Mutating an antibody against prephenate dehydrogenase

A glutamate on a helix of the target, a gammaproteobacterial prephenate dehydrogenase, stands out in this binding site. The starting antibody Fv surrounds it with positive charges, while other loop residues cover nonpolar surface nearby. All structures and binding effects here are computed rather than measured, and may be mistaken.

Target sequence: MSENLINQRIEDALKAIVPFALQADEILEGLSQENKAKFKAIFPEDSLFKASGNRFLPYMEEIDIDFKALPEPQDPAYETLLTSLVKKMEAVQLILQAFHQLRDYDDEEENPNRPLNS

Starting antibody: VH: QVQLQQSGPRLVRPSQTLSLTCAISGDSISSRDARWSWIRQSPSRGLEWLGRTWRYSSWSNDYAVSVKSRITVNPDTSRNQFTLQLNSVTPEDTALYYCARKEIDPTSPGLYFDYWGQGTLVTVSS VL: QSALTQPASVSGSPGQSITISCTGTSSDILLILIVSWYQQHPDKAPKVLLYEVSKRPSGVSSRFSGSKSGNTASLTISGLQAEDQADYHCSSYAGVTQWVFGGGTKLTVL

Numbering runs sequentially along each chain, not by an antibody scheme. The glutamate is target Glu26, and its salt-bridge partners are heavy-chain Arg35, Arg52 and Lys102. Each step mutates the incumbent, the best design so far.

Step 1 makes heavy-chain K102R and L111Y, both in CDR-H3, and predicted binding is stronger. Arg102 keeps the salt bridge to target Glu26. Tyr111 rests against target Pro19 and Leu22 as the leucine did, but adds hydrogen bonds to the backbone of Pro19 and Gln23. These bonds may explain the gain, though neither mutation is tested alone. Both carry forward.

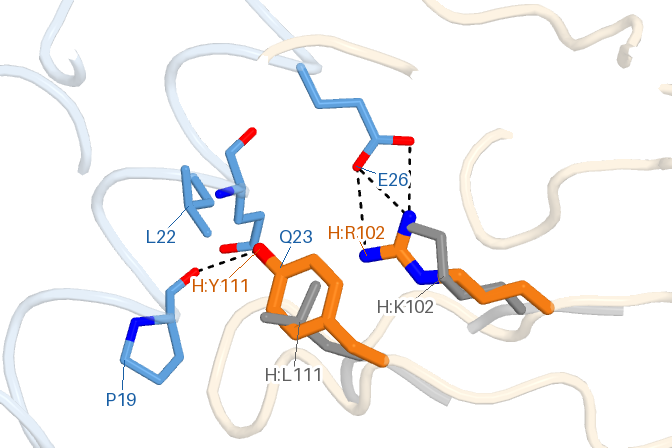
Heavy-chain L111Y and K102R, with old side chains gray, new ones orange, and target Pro19, Leu22, Gln23 and Glu26 blue. Here and below, any dashes link polar atoms that lie close in one sampled model; some don't hold up in repeat predictions, and the text doesn't count them.

Step 2 combines heavy-chain S60N and S108E with light-chain L33Y, and predicted affinity increases. In CDR-L1, Tyr33 retains the leucine's packing against target Leu14, Lys15 and Val18 and reaches Asp64 with a hydrogen bond. A ring tipped with a hydroxyl plausibly suits this nonpolar patch with its acidic rim. The new heavy-chain residues only graze the target. All three mutations join the incumbent.

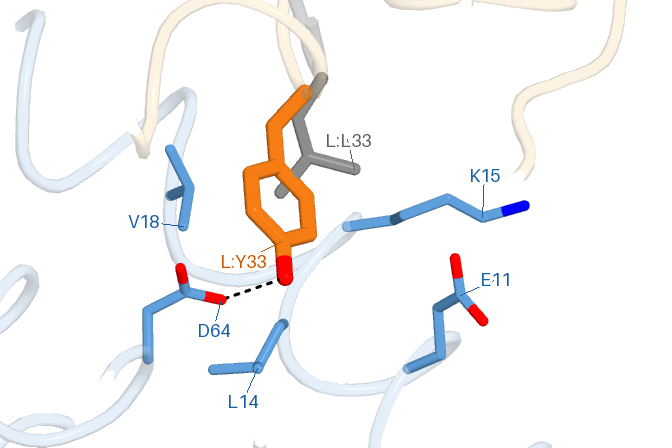
Light-chain L33Y beside target Leu14, Lys15, Val18 and Asp64.

Step 3, heavy-chain D33S and D105G with light-chain L31Y, is predicted to be neutral. Tyr31 reaches target Leu22 from a position that had no lasting contact, but Gly105 loses a backbone hydrogen bond to target Gln23. Heavy-chain position 33 has little contact either way. Gain and loss may cancel, and the incumbent stays.

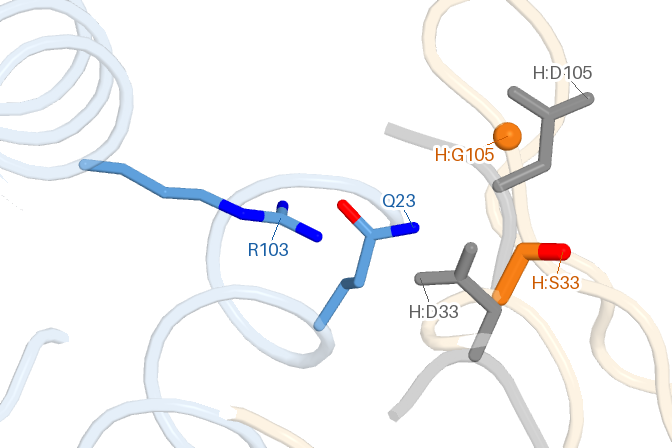
Heavy-chain D105G and D33S with target Gln23 and Arg103.

In step 4, heavy-chain P109W and light-chain Y33W make predicted binding much weaker. Pro109 nestles against target Pro19, Phe20 and Gln23, whereas tryptophan, perhaps too bulky, finds no stable contact. Trp33 still covers its patch but loses the hydrogen bond to target Asp64. Both are discarded.

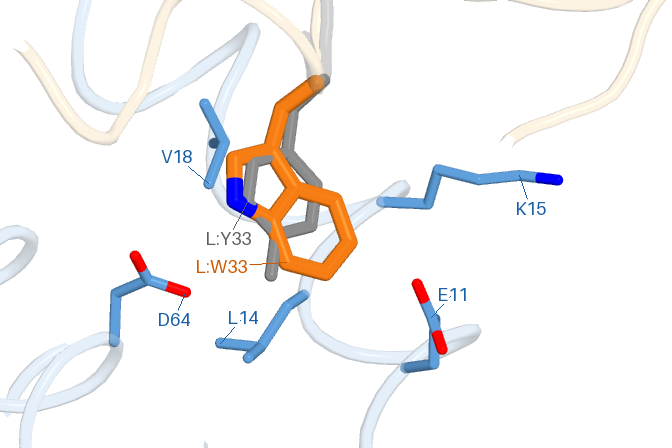
Light-chain Y33W near target Glu11, Leu14, Lys15, Val18 and Asp64.

Step 5 pairs heavy-chain Y56R with light-chain Y33L, and predicted affinity decreases. In CDR-H2, Arg56 trades packing against target Ile27 and Leu31 for a salt bridge to Asp107. The shorter Leu33 lets go of target Leu14 and Asp64. The new charge pair apparently cannot repay these losses.

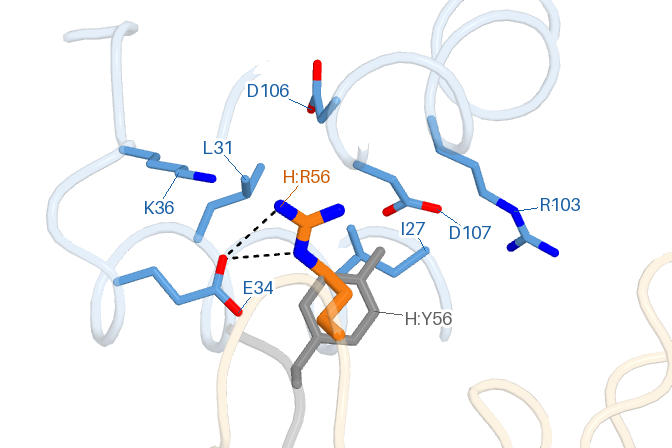
Heavy-chain Y56R among target Ile27, Leu31, Asp106 and Asp107.

With heavy-chain P106Q and light-chain V96N in step 6, predicted binding is essentially unchanged. Gln106 lies against target Arg103, which the proline only brushed, while Asn96 in CDR-L3 gives up the valine's contacts with target Asp25 and Glu29. Neither is kept.

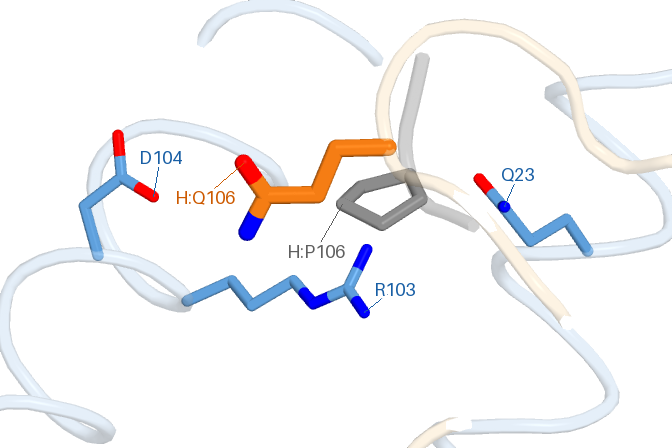
Heavy-chain P106Q with target Gln23, Arg103 and Asp104.

Step 7, heavy-chain R102Y with light-chain Y33M, is predicted to be strongly deleterious. Uncharged Tyr102 offers target Glu26 a hydrogen bond in place of a salt bridge. Of the target patch that light-chain Tyr33 covered, flexible Met33 holds only Leu14. Both losses probably matter.

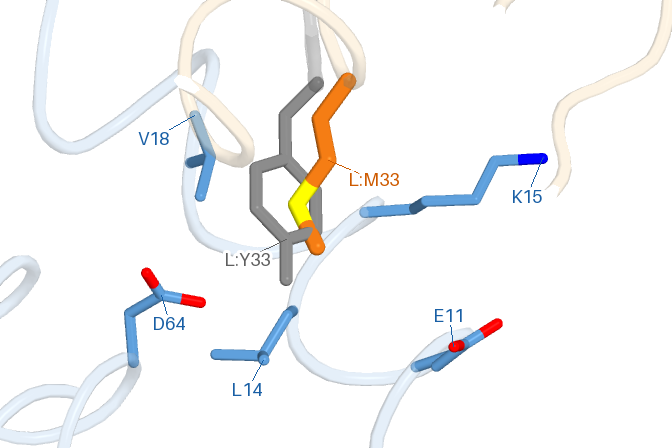
Light-chain Y33M beside target Leu14, Lys15, Val18 and Asp64.

Step 8 introduces heavy-chain R102K and light-chain Y93A, and predicted affinity hardly moves. Lys102 has no steady contact here, and Ala93 loses the tyrosine's packing against target Glu26. Heavy-chain Tyr111 gains a hydrogen bond to that glutamate, which may compensate, and lysine at least preserves the positive charge. The incumbent stands.

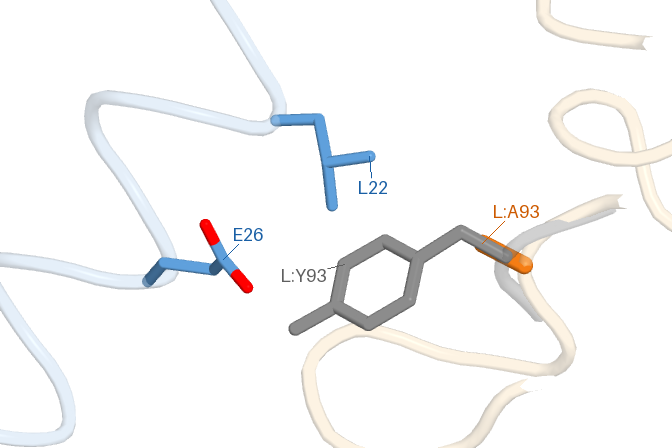
Light-chain Y93A with target Leu22 and Glu26.

Heavy-chain S58R and P106A, in step 9, are predicted to be neutral. Where serine had little contact, Arg58 hydrogen-bonds to the backbone of target Glu29 and Leu31, but it also approaches the like-charged Lys36. Ala106 loses only marginal contacts. Repulsion may offset the new bonds, and the pair is set aside.

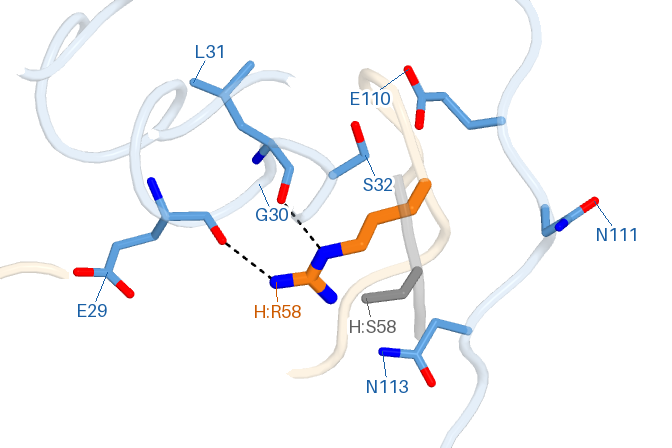
Heavy-chain S58R near target Glu29, Gly30, Leu31 and Ser32.

Step 10 makes heavy-chain S58D, R102S and E108T, and predicted binding is weaker. Positions 58 and 108 scarcely meet the target before or after. The likeliest cause is therefore Ser102, which is short and uncharged and cannot replace the salt bridge to target Glu26.

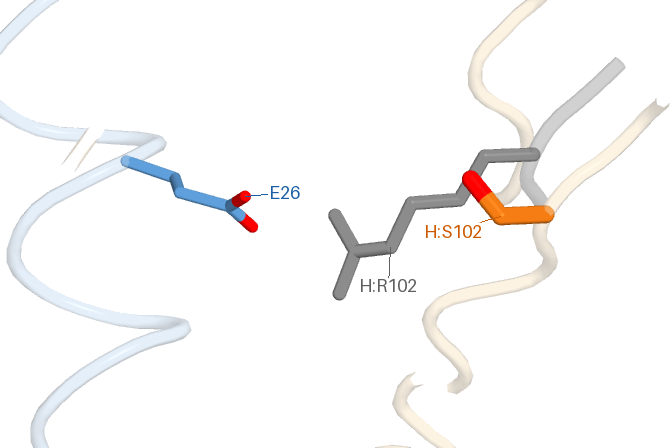
Heavy-chain R102S with target Glu26.

In step 11, with heavy-chain D33R, Y56R and Y111N, predicted affinity decreases. Arg56 forms salt bridges with target Asp106 and Asp107 but leaves Leu31, and heavy-chain Arg33 finds no partner. Asn111 forfeits the tyrosine's packing and backbone hydrogen bonds along the target helix, suggesting that a small polar group cannot stand in for the ring.

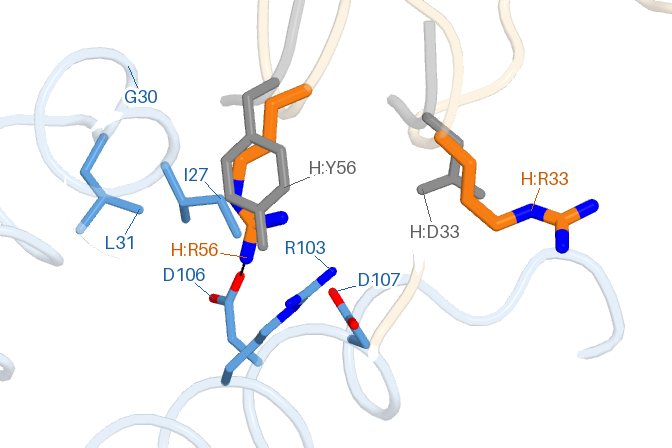
Heavy-chain Y56R and D33R with target Ile27, Leu31, Asp106 and Asp107.

Step 12 brings heavy-chain W54R and light-chain V96Y, leaving predicted binding about level. Arg54 exchanges packing against target Gly30 for a hydrogen bond to the Glu26 backbone. Tyr96 meets target Leu57 instead of Asp25 and Glu29. These look like even trades, and neither is adopted.

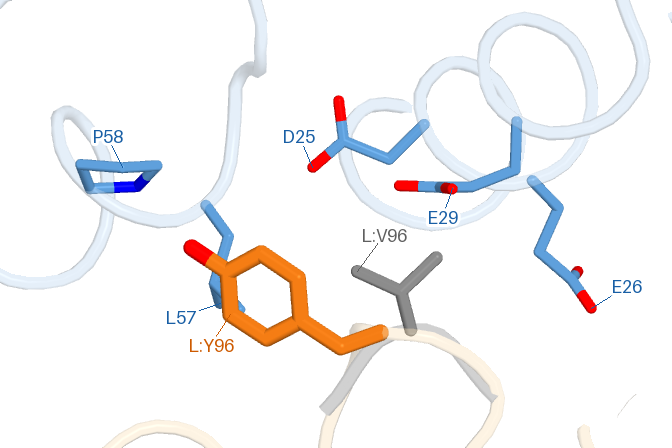
Light-chain V96Y among target Asp25, Glu26, Glu29 and Leu57.

Step 13, heavy-chain Y56S and P109G with light-chain L30M, is predicted to be deleterious. Met30 touches the same target residues as the leucine, so suspicion falls on the heavy chain. Ser56 contacts target Gly30 instead of Ile27 and Leu31, and Gly109 has no side chain to set against target Pro19, Phe20 and Gln23.

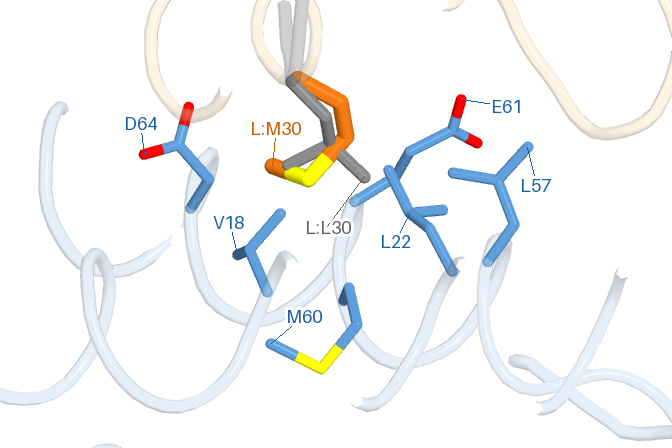
Light-chain L30M beside target Val18, Leu57, Met60, Glu61 and Asp64.

Step 14 combines heavy-chain Y56R and P109V with light-chain V96I, and predicted affinity decreases sharply. Arg56 leaves target Ile27 and Leu31 for Asp106 and Asp107, coming close to the target's positive Arg103. Val109 and Ile96 keep their predecessors' contacts. Lost packing, repulsion or a less rigid CDR-H3 could contribute, but the contacts do not fully explain so large a drop.

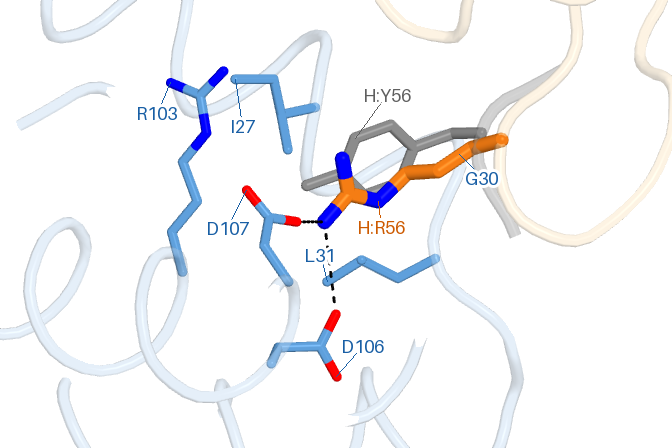
Heavy-chain Y56R with target Ile27, Leu31, Arg103, Asp106 and Asp107.

With heavy-chain S57H and R102H in step 15, predicted binding is weaker. His57 turns glancing contacts into hydrogen bonds with target Asn35, Asp106 and Glu110. His102, shorter than arginine and usually uncharged, loses target Glu26, and that loss seems to outweigh the additions.

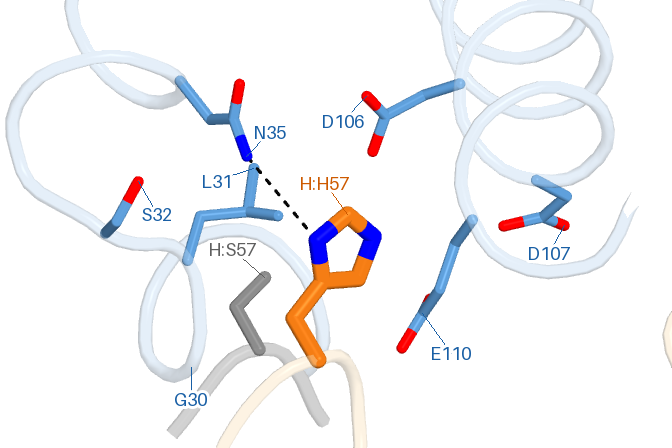
Heavy-chain S57H near target Leu31, Asn35, Asp106 and Glu110.

Step 16, heavy-chain W54Y with light-chain L31Y, is predicted to be beneficial. Tyr54 lies against target Gly30 as the tryptophan did, and Tyr31 adds packing against target Leu22. Light-chain Tyr33 and Tyr93 also gain hydrogen bonds to target Glu11 and Glu26, respectively. The extra cover over Leu22 may help, but L31Y was also part of neutral step 3, so the credit stays with the pair. Both carry forward.

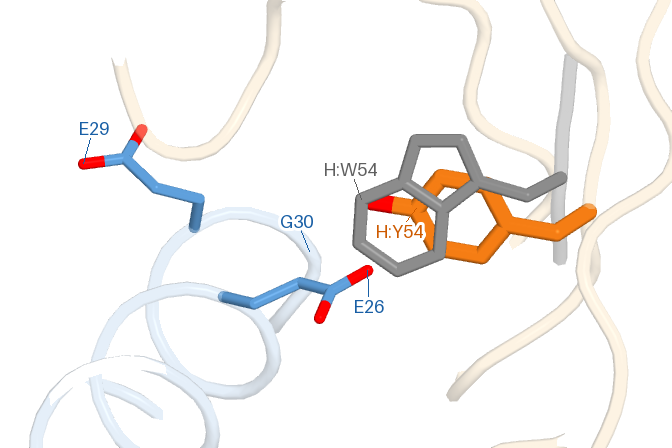
Heavy-chain W54Y beside target Glu26, Glu29 and Gly30.

This design is the best overall, with much stronger predicted binding than the start. It carries heavy-chain W54Y, S60N, K102R, S108E and L111Y, and light-chain L31Y and L33Y.

Final antibody: VH: QVQLQQSGPRLVRPSQTLSLTCAISGDSISSRDARWSWIRQSPSRGLEWLGRTYRYSSWNNDYAVSVKSRITVNPDTSRNQFTLQLNSVTPEDTALYYCARREIDPTEPGYYFDYWGQGTLVTVSS VL: QSALTQPASVSGSPGQSITISCTGTSSDILYIYIVSWYQQHPDKAPKVLLYEVSKRPSGVSSRFSGSKSGNTASLTISGLQAEDQADYHCSSYAGVTQWVFGGGTKLTVL

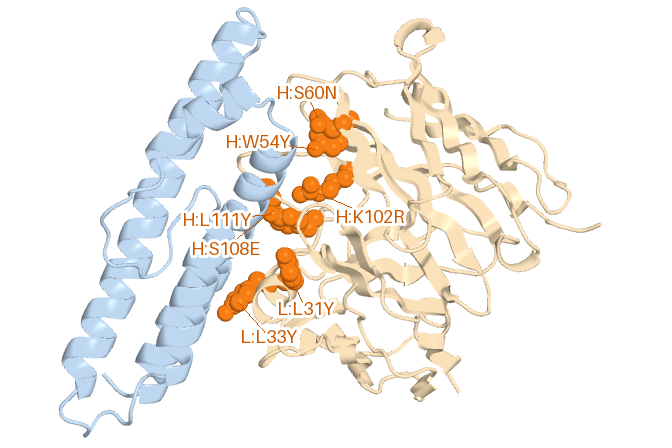
The whole final complex, with the target pale blue, the antibody pale orange and side chains that differ from the start as orange spheres.

Because mutations always came in groups, preferences at single positions are inferences. The predictions favor positive charge around target Glu26, supplied by heavy-chain Arg35, Arg52 and Arg102. Lysine appears tolerable at 102, whereas every design with tyrosine, serine or histidine there has weaker predicted binding.

They also favor tyrosines that both pack and hydrogen-bond: heavy-chain Tyr111 along target Pro19, Leu22 and Gln23, and light-chain Tyr33 over target Leu14, Lys15 and Val18. Heavy-chain Tyr56 covers target Ile27 and Leu31, and compact heavy-chain Pro109 fits beside target Phe20. Tyrosines at heavy-chain 54 and light-chain 31 are favored together, while light-chain 93 and 96 seem more forgiving. The predictions argue against replacing heavy-chain Pro109, giving up the tyrosines at heavy-chain 111 or light-chain 33, or trading the ring at heavy-chain 56 for a small side chain or for salt bridges to nearby target aspartates.